A phenylalanine on one of the target's strands sat in the middle of this site, with its backbone hydrogen-bonded to the binder's CDR3 and helices lying on either side. The target was a small monomeric GTPase from Leotiomycetes (possibly just one domain of it), and the binder was a 125-residue nanobody. All structures and changes in binding described here were computed, and none was checked by experiment.

Target sequence: MSTSSRNKNDAQRGQRPDFSRIVLIGDNGSGKTALITRFIFNTFPPPSTNSSSTPKRHRTQRVISSQPCIIELVEAEPQPLASRDGNVNEEIVKEIANADAVVLVYSICGLRWHPLHCEIETERDEWWKMPLEGVKRFAGLVRDEEEGDGREGDDEDEVVMMVLGCQKDREHLRIVREERGRDLAAELGCGFAEVEVQSGCEDINAVIDSLVMHVRERRRRRAECSFCKETALPAPTTGFWERILRR

Starting nanobody: QVQLVESGGGSVQAGGSLRLSCAASGRNFFIDQMAWFRQAPGKERENVAVIIIASGDTYYAESVKGRFTISRDNAKNTVYLQMNSLKPEDTAVYYCAATNTLSGPSTDPSEYPYWGQGTQVTVSS

Modelled complex:
């Protein structure tokens, strides 16, 4: 009779897969589609035609830390897609509400000087900020949706989030230094990675593995705290500001 | 915002042992790896050990290999540094650090956005 932790069913024939829904949010040209294409199909480049028949939602199964997981990747664009009144796209709000993890995607090369972005700043030596301003807006969308759900007063249940700097295969076109993305992600409470998917799947596989493991850990903590909700730490508003924890 | 709280520092005779703890807490945090650094008076801050939280893989500075052990308890979001066979040159303020970044183990303090307050370890002859 084996007694692994908490198991009442030592006769489980292979582990049941768990499930992780991962929503990728980023502007067109940030690298979202290439990430998904590499992970799901192990091909590059992604379809470049405007076929619109390419599904925005894919499922696959992987074994992560010796446990199978059904992984659903959802490609989302935060801007209103069909709204006439400029409201937030209902589709993205729904996807965020149902996400186990959210990935905020930008390109380390920027959006190739898209005309709409040039109006924000006139100093060319500060154009590295524009992709990161997009990330801040995406994080704001996620925080707003969590605030709507999190009114039940449990801030420790915030969704797993990661910031990805994509298109690392184009290092010679870099405008965003790695530490800029990393430090912003830290301020937002997110994981961080820079990835390229042109040559293989190693980077995206590592990201997905990490996300699933963090989703599993979050679920474990929530299960253990179901009767200890009063022990939750106060949620200070100090967020990204200087934190001095020295004696 | 993540907070790192160290404990377990103190004074010990040469040859003795100490165990440091670093607990991570707060909201909205993602940690890929945690590390111990130390800084002796007048010296640069240096890496002591690194652990990758998900895998448990560990890395050590040459000056502490075989004497120090870094370990984790993911259920408590806590990392430990067991320090054995302590020497006077181990005297320093020990800092816990964490990074959110998926990149191989790092010994560079500038790659760690999160830091504890530090705890004093004193090893007398």
């Amino acid at each position: 009779m084996s007694t692994s932790s908490r198991n009442k069913n030592d006769a489980q024939r292979g582990q049941r897969p768990d499930f992780s829904r991962i929503v990728l949010i980023g502007d067109n040209g940030s690298g979202k589609t290439a990430l998904i294409t590499r992970f799901i199909f192990n091909t590059f480049p992604p379809p470049s035609t405007n076929s619109s028949s390419t599904p925005k939602r894919h499922r696959t199964q992987r074994v992560i830390s010796s446990q199978p997981c059904i992984i659903e990747l959802v490609e989302a664009e935060p801007q209103p897609l069909a709204s006439r009144d400029g409201n937030v796209n209902e589709e993205i709000v729904k996807e965020i509400a149902n996400a186990d993890a959210v990935v905020l995607v930008y390109s380390i090369c920027g959006l190739r000087w898209h005309p709409l972005h040039c109006e924000i700043e006139t100093e060319r030596d500060e154009w590295w900020k524009m992709p990161l301003e997009g990330v801040k807006r995406f994080a704001g969308l996620v925080r707003d949706e969590e605030e709507g759900d999190g009114r039940e007063g449990d801030d420790e249940d915030e969704v797993v989030m990661m910031v990805l700097g994509c298109q690392k295969d184009r290092e010679h076109l870099r405008i965003v230094r790695e530490e800029r993305g990393r430090d912003l992600a830290a301020e937002l409470g997110c994981g961080f990675a820079e990835v390229e998917v042109q040559s293989g799947c190693e980077d995206i596989n590592a990201v997905i593995d990490s996300l699933v493991m963090h989703v599993r850990e979050r679920r474990r903590r929530r299960a253990e705290c179901s009767f200890c909700k009063e022990t939750a730490l106060p949620a200070p508003t100090t967020g990204f500001w200087e934190r001095i924890l020295r004696r | 915002q993540v907070q790192l709280v160290e404990s377990g520092g103190g004074s010990v005779q040469a040859g003795g042992s100490l165990r440091l703890s670093c607990a991570a807490s707060g909201r909205n945090f993602f940690i890929d790896q945690m590390a111990w650094f130390r800084q002796a008076p007048g010296k640069e801050r240096e890496n002591v050990a690194v652990i990758i939280i998900a895998s448990g893989d560990t890395y050590y500075a040459e000056s502490v290999k075989g004497r120090f052990t870094i370990s984790r308890d993911n259920a408590k979001n806590t990392v430990y540094l067991q320090m054995n066979s302590l020497k006077p040159e181990d005297t320093a303020v020990y800092y816990c650090a964490a990074t959110n970044t998926l990149s191989g183990p790092s010994t560079d303090p500038s790659e760690y956005p999160y830091w504890g307050q530090g705890t004093q370890v004193t090893v007398s002859s």

Numbering is sequential along each chain, with no antibody scheme applied. The central phenylalanine was target F192, and CDR1 and CDR2 reached the surface around target M162, M213 and H214. Each variant was built on the best design up to that point, called the parent.

## Variant 1: N100I, L102F and S110N

In the starting CDR3, N100 hydrogen-bonded to the backbone of target R182 and C190, L102 rested on target M162, V207 and S210, and both paired backbone to backbone with F192. Binder S110 made a backbone hydrogen bond to R182. Relative to the parent, the three substitutions were predicted to strongly disfavor complex formation.

The model could not place this nanobody reliably, so there were no new contacts to interpret. Isoleucine cannot make asparagine's side-chain hydrogen bonds, which may have mattered, but the substitutions could not be separated here.

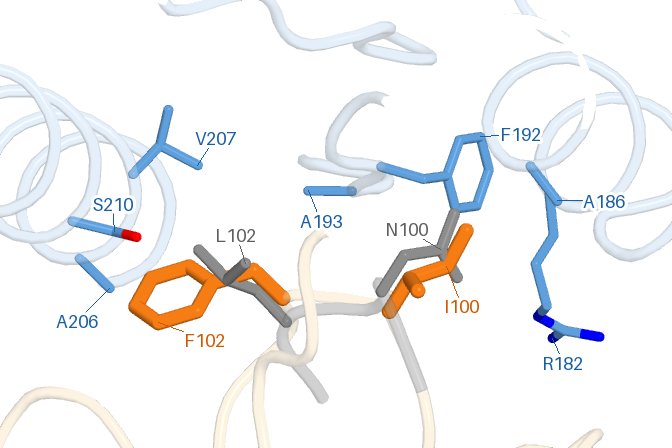
L102F and N100I near target R182, A186, F192, V207 and S210, with old side chains in gray, new ones in orange and target residues in blue. Only one of the repeated predictions is pictured each time, with dashes for its possible hydrogen bonds; the text counts only contacts that most of the models share.

## Variant 2: F30Y

F30 in CDR1 lay in a largely nonpolar patch formed by target V160, M162, C190, G191 and H214. With F30Y, predicted binding was diminished.

The tyrosine kept those neighbors and added a hydrogen bond to target S210 and a backbone one to G189, while the pose shifted. Perhaps accommodating the hydroxyl cost more than the new bonds returned, though the contacts alone did not explain the loss.

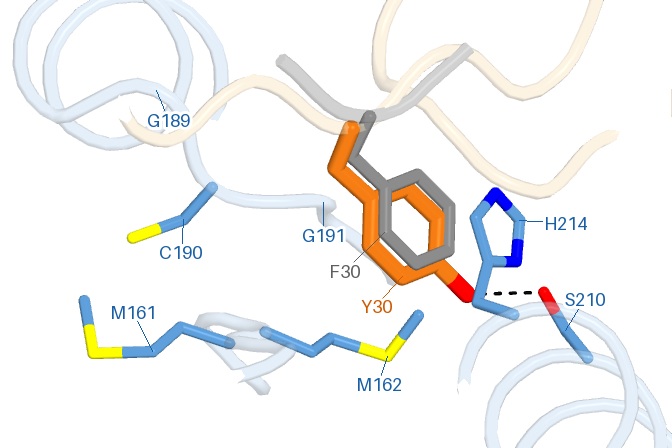
F30Y among target M162, C190, G191, S210 and H214.

## Variant 3: T101I

T101 in CDR3 leaned on target R182 and F192. The T101I variant probably bound much worse, according to the model.

Isoleucine touched only R182, and the nanobody moved. Binder D32 gained a hydrogen bond to target S210, but N100 lost its bond to the R182 backbone, and binder P113 and Y114 no longer packed against target A186. The larger side chain may have pushed CDR3 out of its seat.

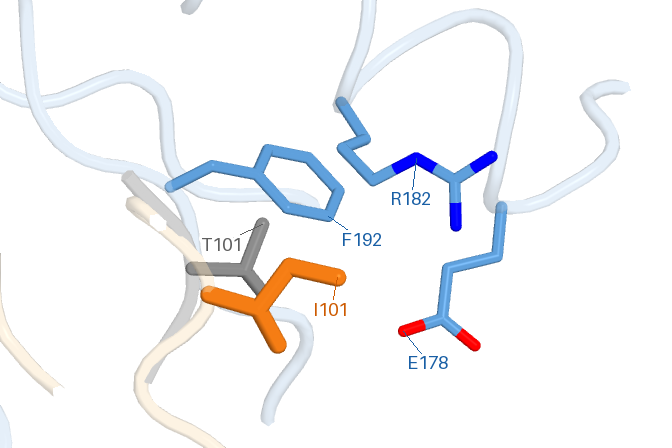
T101I beside target E178, R182 and F192.

## Variant 4: L102F

This substitution was now made alone, replacing the leucine that lay against target M162, V207 and S210. The binder ended up with far weaker predicted binding.

Phenylalanine kept the backbone pairing with F192 but settled on target A206 and S210, away from M162 and V207. In the shifted pose, binder N100 and S110 both lost their hydrogen bonds to R182, and N100 left A186. The ring was probably too bulky to fit without dislodging the rest of the loop.

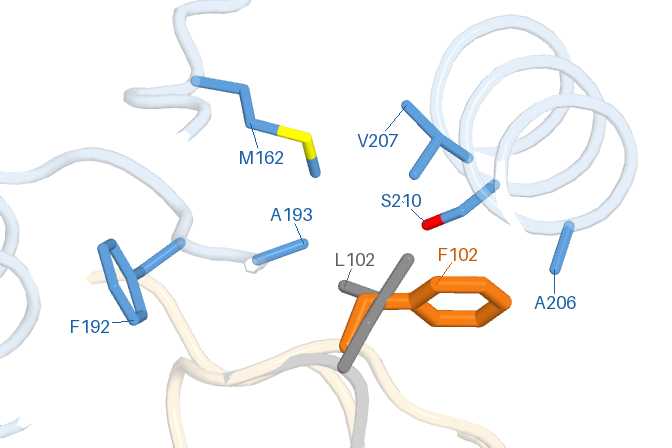
L102F with target M162, F192, A206, V207 and S210.

## Variant 5: F29Y, N100R and T101I

Binder F29 only grazed target G189, N100 bonded to the backbone of target R182, C190 and F192, and T101 contacted R182 and F192. In the model, this combination seemed to disfavor complex formation relative to the parent.

The nanobody adopted a different pose, with Y29 brushing target E217 and I101 again touching only R182. R100 retained the F192 pairing but traded the other hydrogen bonds for one to the G189 backbone. The loss was smaller than with T101I alone, although the changed pose made individual contributions hard to read.

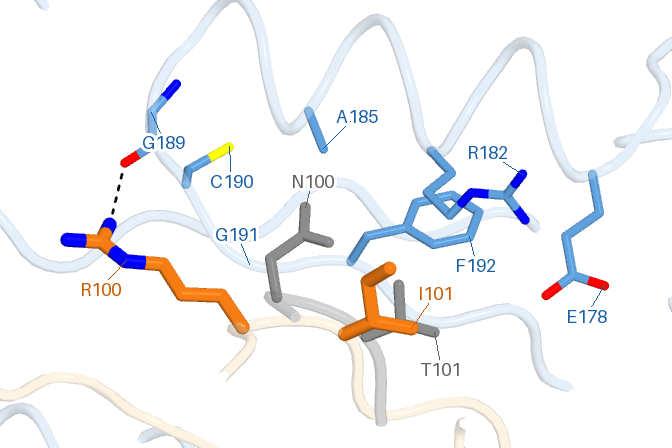
N100R and T101I near target R182, G189, C190 and F192.

## Variant 6: A54L

A54 in CDR2 touched just target M213. With A54L, computed binding was enhanced, and this variant became the parent.

Leucine reached both M213 and H214, with some adjustment of the pose. The likely explanation was that alanine had left part of this helix face uncovered, and a longer nonpolar side chain could bury it.

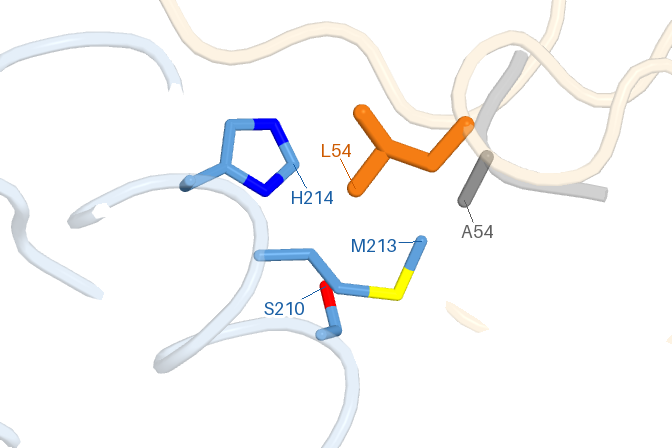
A54L next to target S210, M213 and H214.

## Variant 7: G26R, F30L and S110G

Binder G26 had no lasting contact, F30 occupied the patch around target V160, M162 and C190, and S110 bonded through its backbone to target R182. The variant carrying all three substitutions was predicted to bind worse than the A54L parent.

R26 formed a salt bridge with target E158 and touched D155, but also approached the positively charged R143. In the shifted pose, binder R27 lost its own bridge to E158 and N28 left R143. G110 kept the backbone bond, whereas L30 held only target G191 and H214. An underfilled patch was a plausible cause, though F30L was never tested alone.

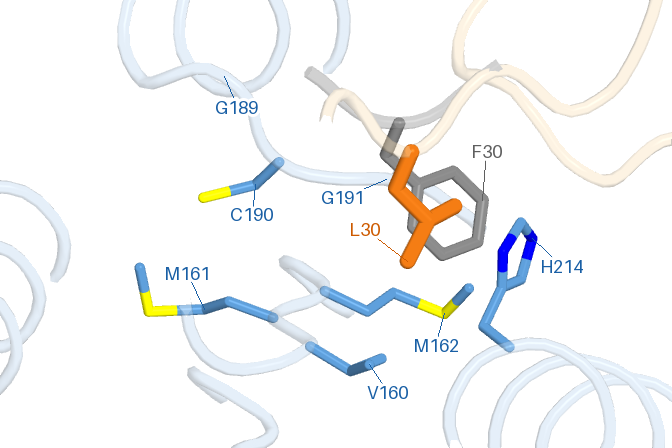
F30L with target V160, M162, C190, G191 and H214.

## Variant 8: N28K, F30S and L102F

In the parent, N28 rested against target R143 and E158, F30 filled its patch, and L102 contacted target A206, V207 and S210. With these substitutions, the binder ended up binding much worse in the prediction.

K28 formed a salt bridge with target E156, and S30 kept only C190 while bonding to the G189 backbone. F102 lay on M162 and S210. As the pose moved, binder F29 picked up target E156 and H214, R27 neared target R143, and T101 lost R182. L102F had already been costly alone, and removing the ring at position 30 may have added to the damage.

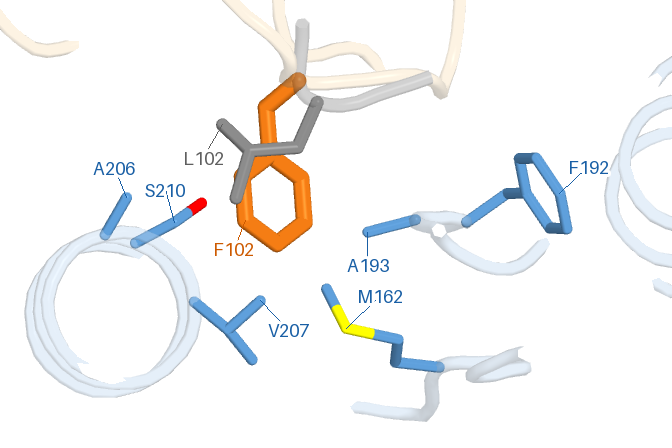
L102F among target M162, F192, A206, V207 and S210.

## Variant 9: S110R

Binder S110 reached target R182 through its backbone. Relative to the parent, S110R appeared to leave predicted complex formation unaffected, and it was not kept.

Arginine made the same bond, and binder N28 gained a backbone hydrogen bond to target G189 with no evident benefit. The side chain at 110 apparently contributed little.

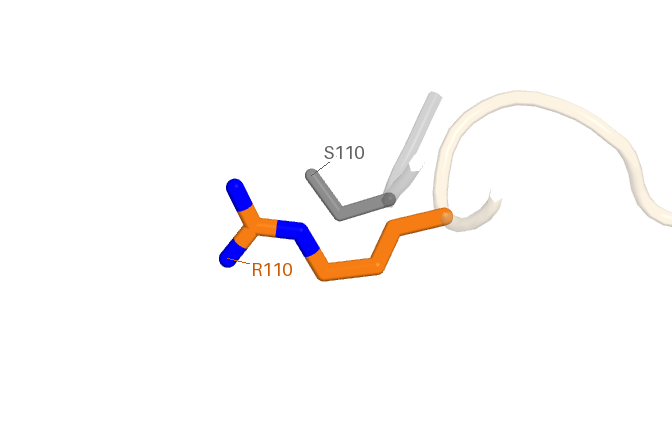
S110R, with no target residue close enough to be drawn.

## Variant 10: S110P

The same serine, with its backbone bond to target R182, was changed to proline. Modelled binding was preserved, and the parent stayed in place.

The bond survived too. Proline has no amide hydrogen to donate, so the interaction most likely ran through the carbonyl oxygen.

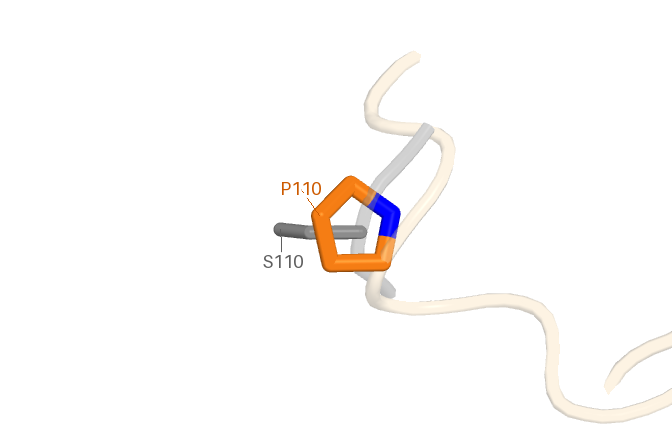
S110P, with no target residue near enough to appear.

## Variant 11: N28R

N28 in CDR1 lay against target R143 and E158. The N28R variant probably bound better, going by the computation, and it became the parent, carrying A54L with it.

Arginine kept both neighbors and formed salt bridges with target E146, E147 and E158. Framework residue N74 also gained a backbone hydrogen bond to target R221. The long, positive side chain could reach several carboxylates, which presumably outweighed repulsion from R143.

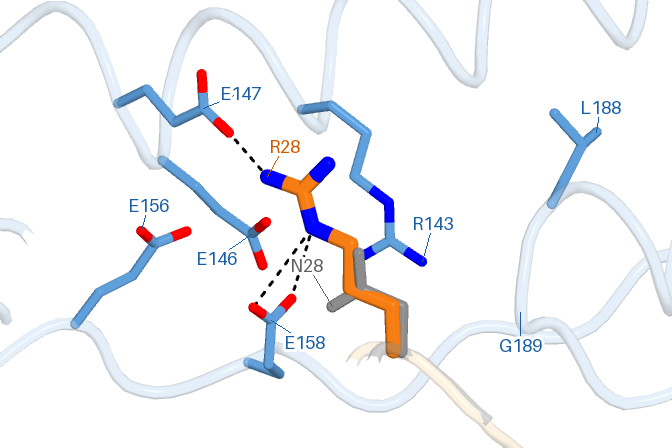
N28R near target R143, E146, E147 and E158.

## Variant 12: S110D

Binder S110 still contacted target R182 only through its main chain. With S110D, the binder was predicted to bind about as well as before, so serine was retained.

Aspartate kept the backbone bond without forming a salt bridge to R182. Elsewhere, binder R27 gained a bridge to target E147. Positive, negative and conformationally restricted residues had now all been tolerated at 110.

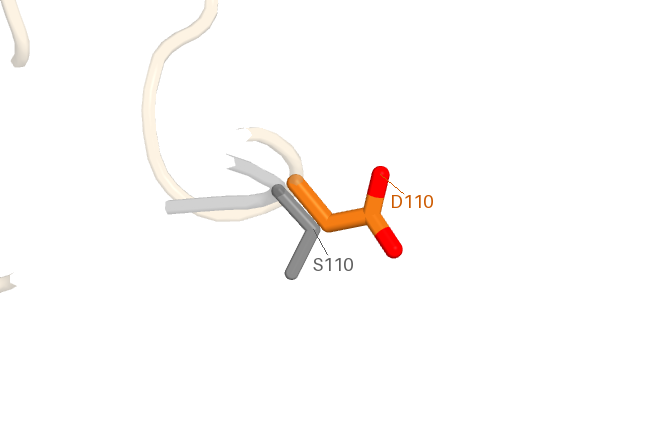
S110D, with no target residue within drawing range.

## Variant 13: R27D

In this parent, binder R27 formed a salt bridge with target E156. Reversing its charge seemed to leave complex formation unaffected in the model, and the substitution was not carried forward.

D27 made no persistent contact, while binder R28 stopped packing on target R143, touched G189 and bonded to the V159 backbone. R27 had changed partners from one model to the next, which suggested an exposed, loosely held interaction of little value.

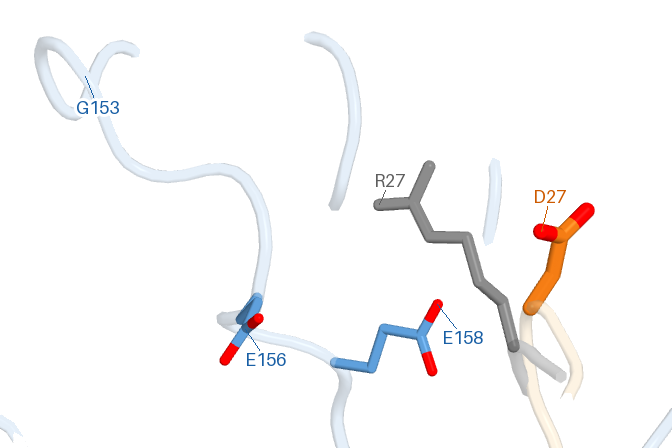
R27D near target G153, E156 and E158.

## Variant 14: D32E, L102V and E111R

Binder D32 scarcely reached target S210, L102 lay on target M162, V207 and S210, and binder E111 sat near the similarly charged target E178. With the three substitutions together, predicted binding was enhanced, and all were kept.

The longer E32 hydrogen-bonded to S210 and H214, and R111 replaced a likely repulsion with a salt bridge to E178. V102 preserved the F192 pairing and packed on M162, A206 and S210. Binder F30 lost target V160, and T101 lost R182. The new polar contacts offered a reasonable explanation, but no substitution could be credited individually.

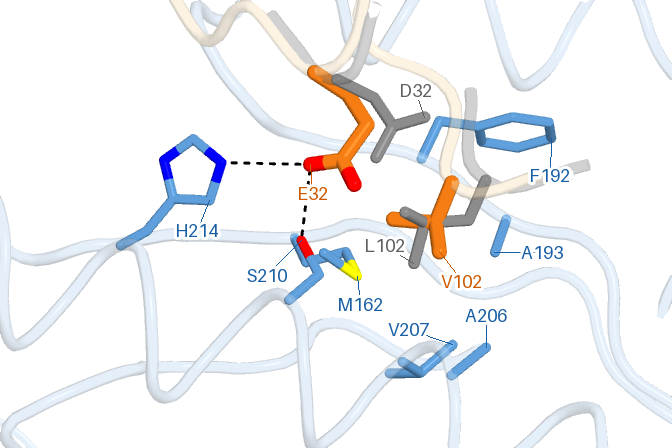
L102V and D32E with target M162, F192, A206, S210 and H214.

## What the predictions favored

The best design was variant 14, which carried N28R, D32E, A54L, L102V and E111R. It had a confidently modelled interface and was predicted to bind far better than the starting nanobody.

Final sequence: QVQLVESGGGSVQAGGSLRLSCAASGRRFFIEQMAWFRQAPGKERENVAVIIILSGDTYYAESVKGRFTISRDNAKNTVYLQMNSLKPEDTAVYYCAATNTVSGPSTDPSRYPYWGQGTQVTVSS

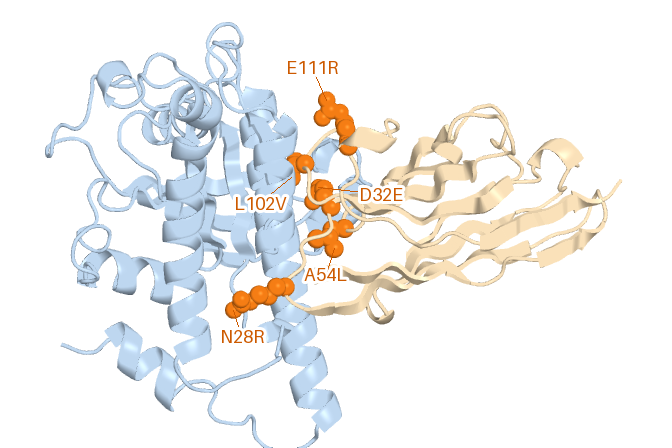
The final complex, with the target in pale blue, the binder in pale orange and side chains that differ from the start as orange spheres.

The predictions favored a compact CDR3 paired with the backbone of target F192: asparagine at binder position 100, threonine at 101, and leucine or valine at 102. Phenylalanine was the best residue tried at 30, against target M162, C190 and H214.

Around that core, the models preferred leucine at 54 over target M213 and H214, and arginine at 28 facing the acidic cluster around E147 and E158. Glutamate at 32 and arginine at 111 suited target S210/H214 and E178 respectively, though they were tested only together with L102V. Positions 27 and 110 tolerated the single substitutions tried. The main things to avoid were extra bulk at 101 or 102 and replacement of F30, even when the change brought new hydrogen bonds.